# Designing a nanobody against an Adlercreutzia RelE/StbE family toxin

Target, a RelE/StbE family addiction module toxin: MADIDFSEAFVEGMLKVRLESKRNEIFEKIELLAFVPEMGSRILPESVVRRFGREVRKVVIDPFDIIYRYFPEEDLVFVEGLLYQREAQ

Starting nanobody: EVQLVESGGGLVQPGRSLTLSCAASGFTVSSYLMGWYRQAPGKQRELVAAIIRRVAVAADSVKGRFTISRDNAKNSIYLQMNSLRPEDTALYYCARIGAAVGGETYEVWGQGTQVTVSS

This is the structural model for those sequences.
């Protein structure tokens, strides 16, 4: 099970999510990343690539994308951001 | 029993500093997204600062003046409030906002501690 850490951008985005149930869904998806770090899609909008580079992955919790990267040598999932899907397009 | 207990509020002069404390029981603060919120009379409750793992953030209105921290050994979070202004006057709440790994999902709120900034 990989370790998990977070960027400031992710935490700021998470705090703007008003529904407790949606925050819970997001954290549950992130927990799954610790078990399956490479499950996220490498198919990324150009805006995401421009901001975070090509090495990130995304997983979806509608209406958001969770952007993260996996560091295999450290067995670490670093959660880079939480983007509203409309803004990421 | 899950509880959050705030302390350290009081009356202070503008420009001074104050440290708020929040002791948690019934759960481990390091496993959660924890935060400080405040509510002034007639206003909505607003985020002041939050902490999870090694990351801490603050609202734009208090950035550079307020710092959240966590002491895992004491199972507590703190809010260091510097350069206090009259607009910082509010009831300050400690909160458990969400779990990062496998924890309980419901929010927990303290009763609040009053901070009054006035000459």
């Amino acid at each position: 099970m990989a370790d998990i850490d977070f960027s400031e951008a992710f935490v700021e985005g998470m705090l703007k999510v008003r529904l407790e149930s949606k925050r819970n869904e997001i954290f549950e998806k992130i927990e799954l990343l610790a078990f399956v770090p490479e499950m996220g899609s490498r198919i990324l909008p150009e805006s995401v690539v421009r901001r975070f580079g090509r090495e990130v992955r995304k997983v979806v919790i509608d209406p958001f994308d969770i952007i993260y990267r996996y560091f295999p040598e450290e067995d670490l999932v670093f959660v880079e951001g939480l983007l509203y899907q409309r803004e990421a397009q | 029993e899950v509880q959050l207990v705030e302390s350290g509020g009081g009356l202070v002069q503008p420009g001074r500093s104050l440290t708020l404390s929040c002791a948690a029981s019934g759960f481990t603060v390091s496993s959660y997204l924890m935060g400080w919120y405040r509510q002034a009379p007639g206003k909505q409750r607003e985020l002041v600062a939050a902490i999870i793992r090694r990351v801490a953030v603050a609202a734009d209105s208090v950035k550079g003046r307020f710092t959240i921290s966590r002491d895992n050994a004491k199972n507590s979070i703190y809010l260091q409030m510097n350069s206090l202004r009259p607009e910082d006057t509010a009831l300050y709440y400690c909160a458990r906002i969400g779990a990062a790994v496998g924890g309980e999902t419901y929010e927990v709120w303290g009763q609040g501690t009053q901070v009054t900034v006035s000459s």

The site joins a target strand, D3 to F6, with helical surface carrying the hydrophobic V11, L15 and F27 and the charged E20 and R23. The binder's CDR2 loop meets the strand and the residues just after it, while CDR3 lies mainly along target E20 to E31.

Numbering is sequential along each chain and follows no antibody scheme. Every structure and binding effect described here is computed rather than measured.

## Trial 1: A to V at position 50

With A to V introduced at position 50, predicted affinity falls. Either CDR2 side chain rests against target L15, but in the variant, binder I97 loses its contact with target R23. The extra bulk may shift the binder slightly. Alanine stays.

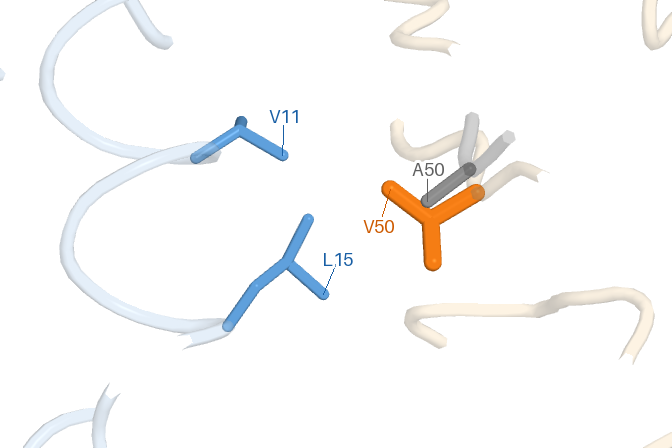
A to V at position 50, with the old side chain gray, the new one orange and target V11 and L15 blue. Each close-up shows one of several predicted models, with close polar atoms joined by dashes; the text follows the consensus of the predictions, so the two can differ.

## Trial 2: Y to N at position 106

Our model suggests that Y to N at position 106 has little effect on recognition. The tyrosine only grazes target E20, while asparagine makes a backbone hydrogen bond to it. The ring seems to contribute little, and the design is left as it is.

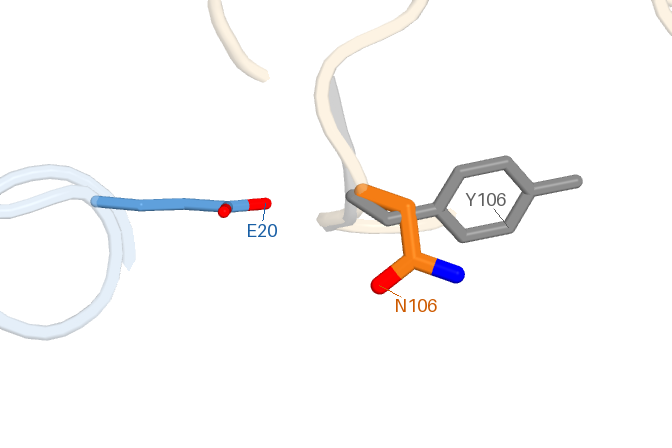
Y to N at position 106, beside target E20.

## Trial 3: L to E at position 33

The variant with L to E at position 33 will presumably bind far more weakly than the best design so far. This CDR1 leucine lies against target F27, and with glutamate the binder cannot be placed reliably. Burying a charge beside an aromatic ring probably costs hydration without offering a partner in return.

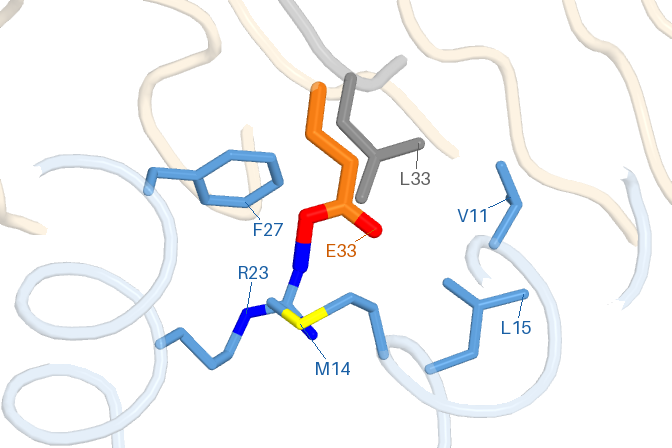
L to E at position 33, with target M14, L15 and F27.

## Trial 4: E to D at position 107

E to D at position 107 appears inconsequential for predicted binding. Both acids form a salt bridge with target R23 and a backbone hydrogen bond to target E20, despite the latter's like charge. The position seems to tolerate a shorter acid, though glutamate is retained.

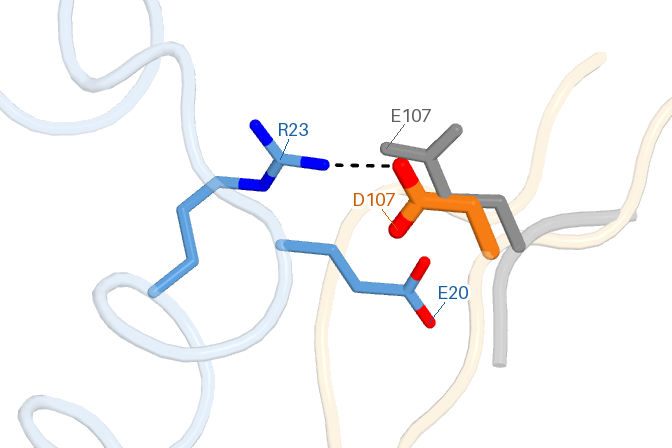
E to D at position 107, with target E20 and R23.

## Trial 5: R to N at position 54, A to T at 100, Y to V at 106

Relative to the best design so far, this triple mutant is predicted to bind far worse. Beforehand, binder R54 pairs with target D5, binder A100 nestles against target F6 and F27, and binder Y106 skims target E20. The variant has no dependable pose. A lost salt bridge and crowding at position 100 are both plausible causes.

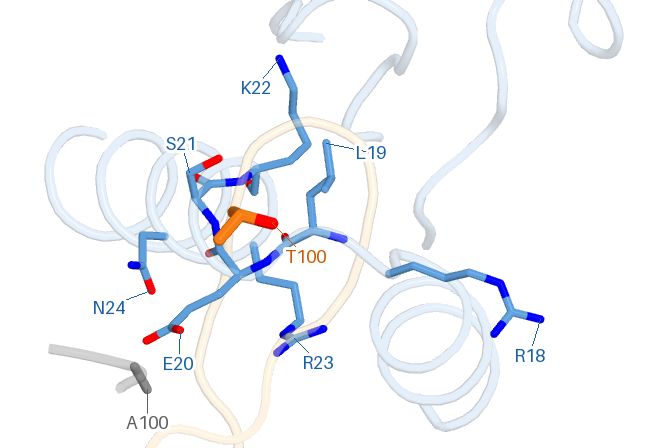
A to T at position 100, laid onto the earlier pose, with target R18 to N24.

## Trial 6: E to H at position 107

With E to H introduced at position 107, computed affinity drops sharply, and no convincing complex emerges. Histidine lacks the negative charge that lets glutamate or aspartate pair with target R23, which may explain the loss.

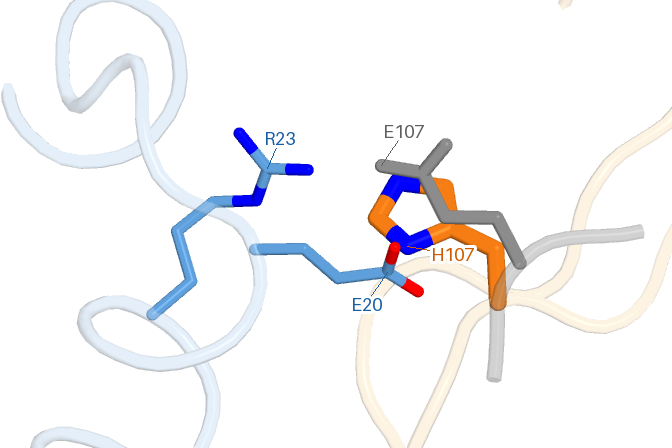
E to H at position 107, with target E20 and R23.

## Trial 7: V to T at position 55

Our model suggests that V to T at position 55 enhances recognition. Valine sits against target F6, E8 and V11. Threonine keeps the E8 and V11 contacts and hydrogen bonds to the F6 backbone, while binder R54 gains a salt bridge with target D3.

Threonine has nearly valine's shape, with a hydroxyl replacing a methyl, so it can plausibly satisfy the strand's backbone without disturbing the fit. The mutation is carried forward.

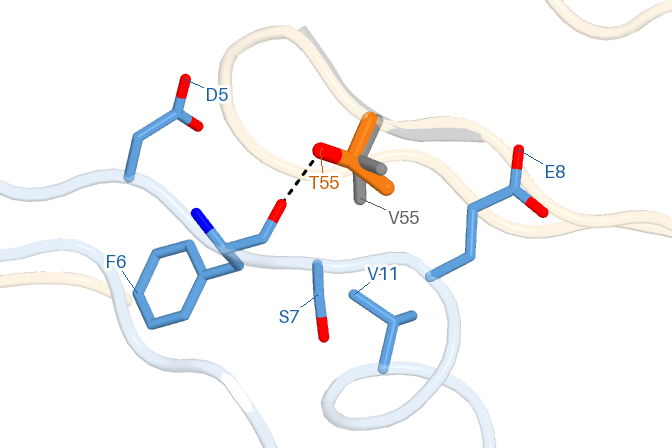
V to T at position 55, with target F6, E8 and V11.

## Trial 8: R to P at position 53, G to V at 98, E to Y at 107

This variant is expected to bind much more weakly than the best design so far, and its placement is uncertain. Binder R53 normally pairs with target D3, hydrogen bonds to the backbone of target I4 and leans on target F6. The mutations remove that arginine and the acid facing target R23, and add bulk near target F27. Their effects cannot be separated here.

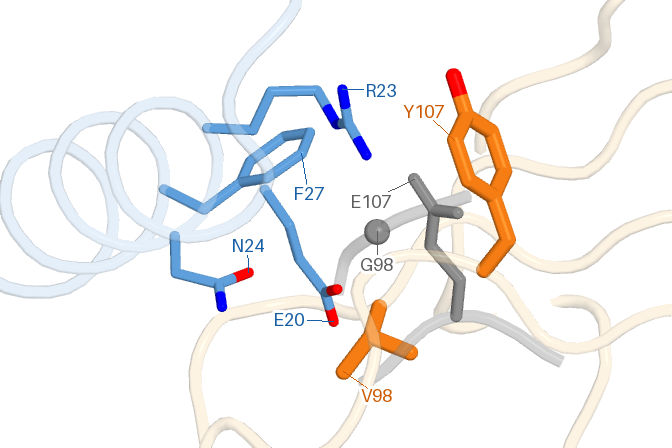
E to Y at position 107 and G to V at 98, laid onto the earlier pose, with target E20, R23, N24 and F27.

## Trial 9: V to P at position 57

V to P at position 57 appears detrimental to modelled binding. Valine covers target E8, V11 and E12, whereas proline no longer reaches E8. Proline also restricts the backbone, which may strain CDR2. Valine stays.

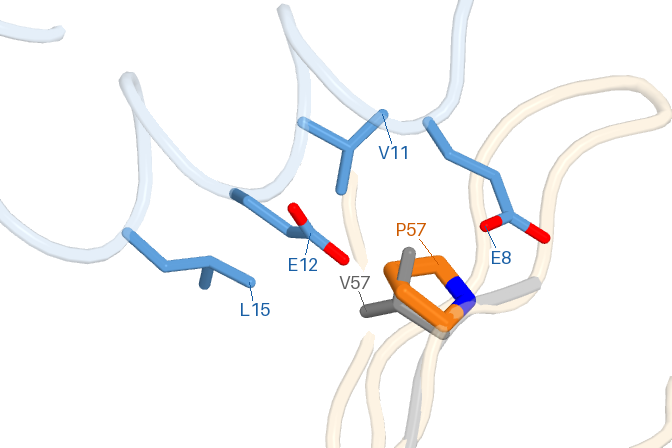
V to P at position 57, with target E8, V11, E12 and L15.

## Trial 10: V to I at position 101

Relative to the best design so far, V to I at position 101 is predicted to bind better. The side chain's contact moves from target E31 to target I4, and binder T105 gives up a backbone hydrogen bond to target N24. The longer isoleucine probably benefits from reaching a hydrophobic partner, and it is kept.

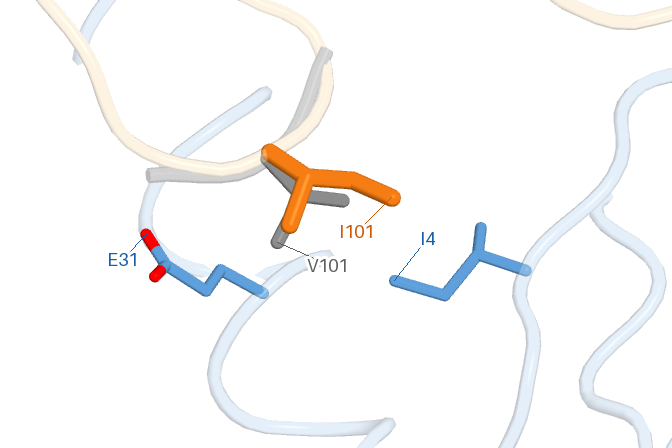
V to I at position 101, with target I4 and E31.

## Trial 11: I to L at position 97, T to P at 105, Y to N at 106

With these mutations introduced, predicted affinity rises, and all three are carried forward. Position 97 trades packing against target R23 for a backbone hydrogen bond to it. Binder P105 still touches target N24, without threonine's hydrogen bond, and position 106 remains at the fringe of target E20. Binder R54 loses some packing against target D5.

Proline may stiffen CDR3 in a useful shape, but no single mutation can take the credit. Only the change at 106 has been tried alone, with little effect.

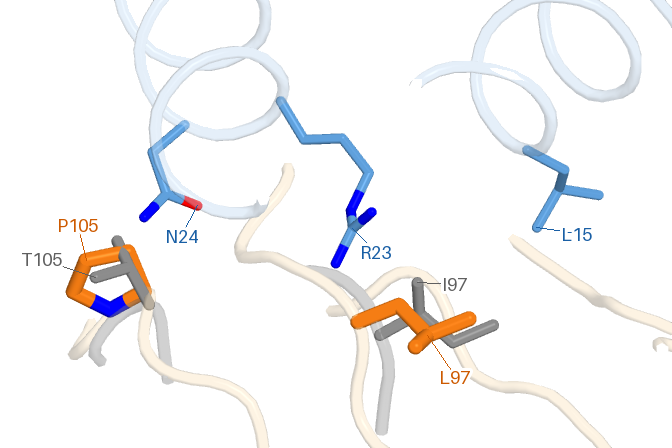
T to P at position 105 and I to L at 97, with target L15, R23 and N24.

## Trial 12: N to S at position 106

Our model suggests that N to S at position 106 leaves recognition about the same. Serine, like asparagine and tyrosine, merely brushes target E20, so side-chain identity seems to matter little here. Asparagine stays.

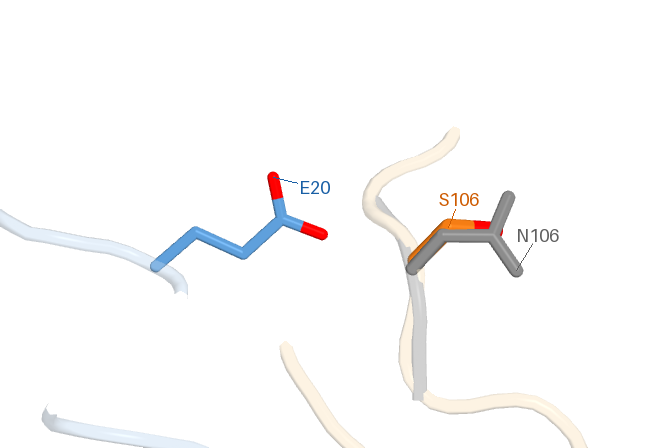
N to S at position 106, beside target E20.

## Trial 13: G to M at position 98

The variant with G to M at position 98 is expected to bind far more weakly than the best design so far. Glycine hardly meets target N24 and F27, while methionine presses against target M14, R23 and F27. Binder L33 shifts from target F27 to L15, and binder E107 loses its packing against target E20.

Binder I101 and N106 gain contacts with target E31 and E20, respectively, but these evidently do not compensate. The long side chain probably displaces well-seated neighbors.

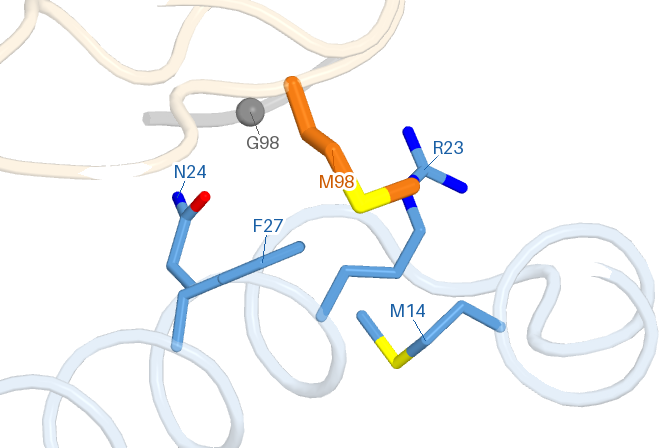
G to M at position 98, with target M14, R23, N24 and F27.

## Trial 14: T to V at position 55, A to S at 100, I to S at 101

This combination appears highly detrimental to computed binding. Position 55 loses its hydrogen bond to the target F6 backbone, position 100 keeps target F27 but loses F6, and position 101 lets go of target I4. Undoing two earlier gains probably contributes, while the share owed to position 100 is unknown.

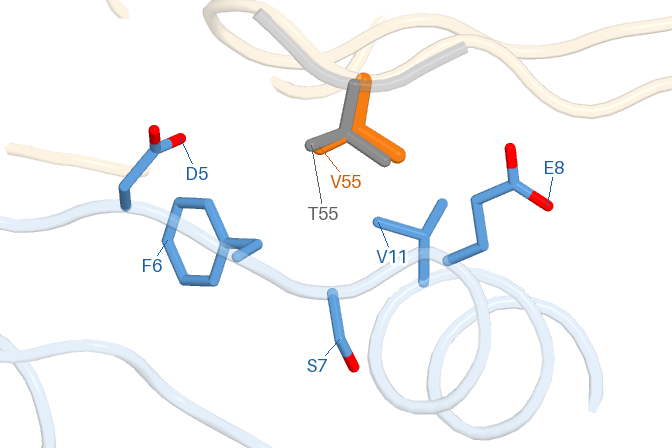
T to V at position 55, with target F6, E8 and V11.

## Trial 15: T to W at position 55

Relative to the best design so far, T to W at position 55 is predicted to bind far worse. No trustworthy arrangement is found. Tryptophan removes the hydroxyl and is probably too large for the space beside target F6, E8 and V11.

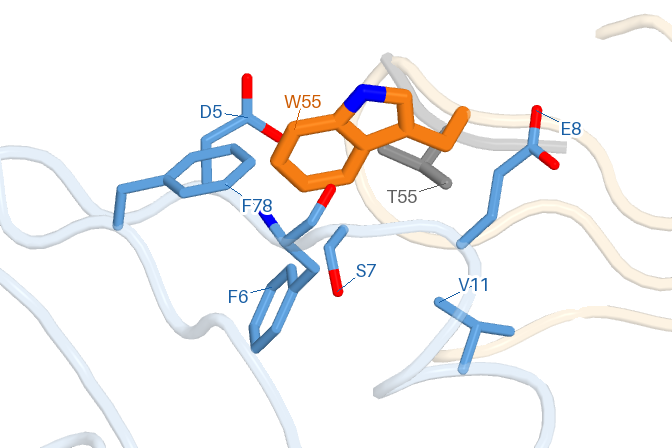
T to W at position 55, laid onto the earlier pose, with target F6, E8, V11 and F78.

## Trial 16: E to Y at position 107

With E to Y introduced at position 107, modelled affinity falls steeply. Tyrosine touches target E20 and R23 and hydrogen bonds to the arginine, but the salt bridge and the backbone bond to E20 are gone. Together with the aspartate and histidine results, this points to a need for negative charge.

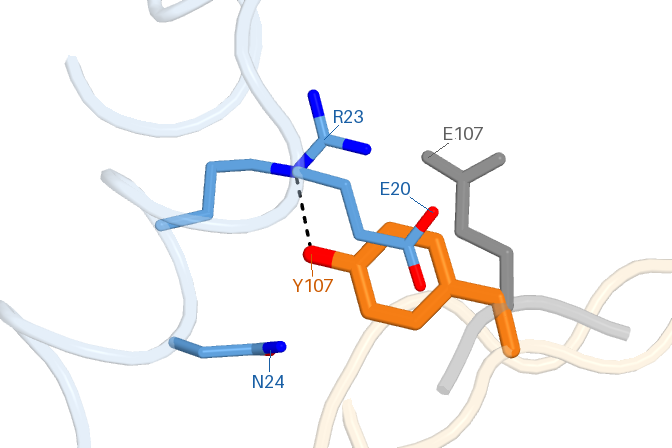
E to Y at position 107, with target E20, R23 and N24.

## Trial 17: T to V at position 55, V to T at 57, A to G at 100

Our model suggests that these mutations greatly hinder recognition. Binder T57 gains hydrogen bonds to target E8 and E12 but leaves target V11. Binder V55 cannot bond to the target F6 backbone, and binder G100 retains only a faint contact with target F27. The new polar contacts seem unable to offset the combined losses.

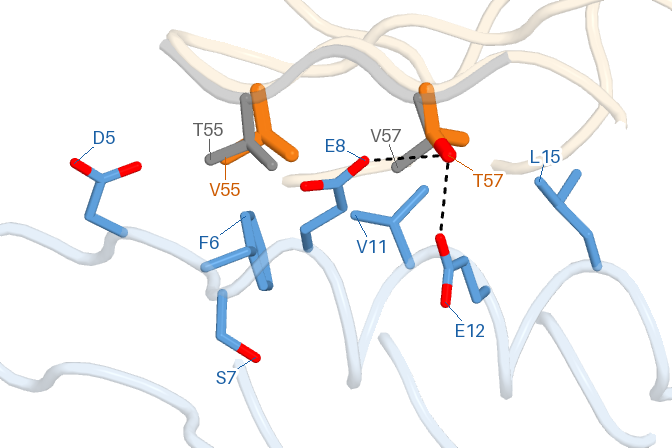
T to V at position 55 and V to T at 57, with target F6, E8, V11 and E12.

## Trial 18: L to I at position 33, R to F at 54, G to E at 98

This variant is expected to show much weaker binding than the best design so far. It reshapes a side chain resting on target F27, removes the partner of target D5 and puts a charge near target N24 and F27. Without a reliable structure, contacts cannot show which matters most.

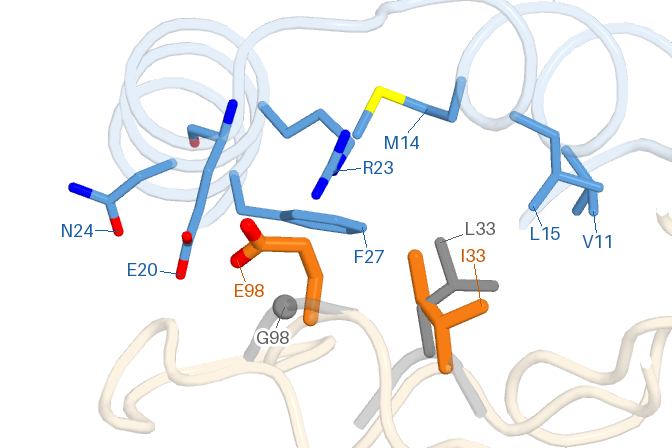
G to E at position 98 and L to I at 33, with target L15, R23, N24 and F27.

## Trial 19: I to V at position 52

I to V at position 52 appears inconsequential for predicted binding. The shorter valine holds target F6 but no longer reaches target F27, suggesting that this particular contact is dispensable. Isoleucine stays.

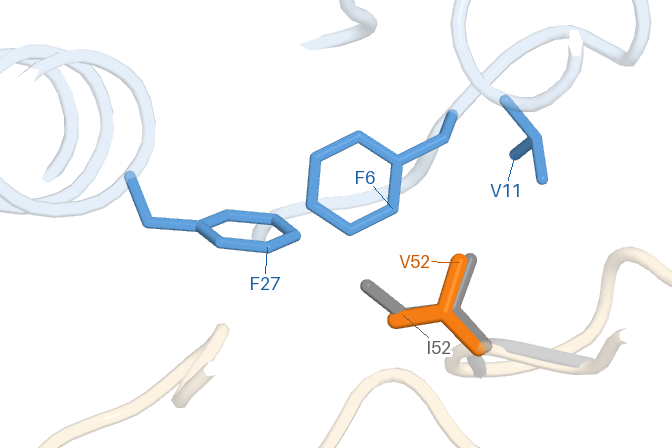
I to V at position 52, with target F6, V11 and F27.

## The final design

The overall best comes from trial 11. It carries V to T at position 55, I to L at 97, V to I at 101, T to P at 105 and Y to N at 106. It is predicted to bind far better than the start, with a confidently modelled interface.

Final nanobody: EVQLVESGGGLVQPGRSLTLSCAASGFTVSSYLMGWYRQAPGKQRELVAAIIRRTAVAADSVKGRFTISRDNAKNSIYLQMNSLRPEDTALYYCARLGAAIGGEPNEVWGQGTQVTVSS

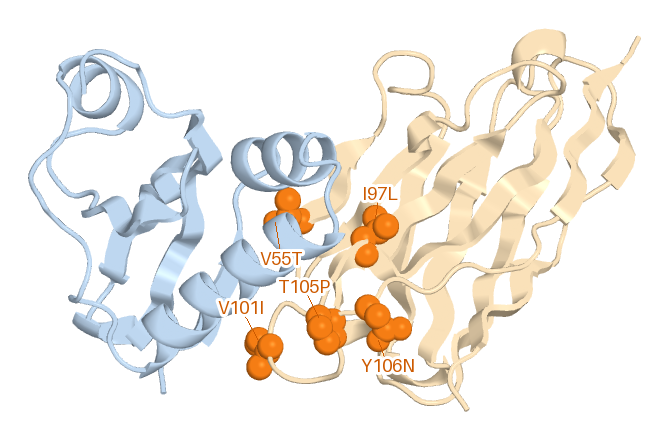
The final complex, with the target pale blue, the binder pale orange and the mutated side chains as orange spheres.

## What this target wants from a binder

Along the target strand, the predictions favor threonine at binder position 55, bonding to the F6 backbone, and isoleucine at 101, reaching I4. Binder R53 and R54 complement target D3 and D5, although neither is tested alone.

Over the helices, they favor closely fitting nonpolar residues: binder L33 and A100 against target F27, binder A50 against target L15, and binder V57 against target V11. Position 107 calls for an acid facing target R23. Binder L97 and P105 are supported only as part of a combination, while 52 accepts valine and 106 tolerates several side chains.

The predictions disfavor an acid at 33, proline at 57, loss of the negative charge at 107, and added bulk at 50, 55 or 98, even where a larger side chain makes new contacts.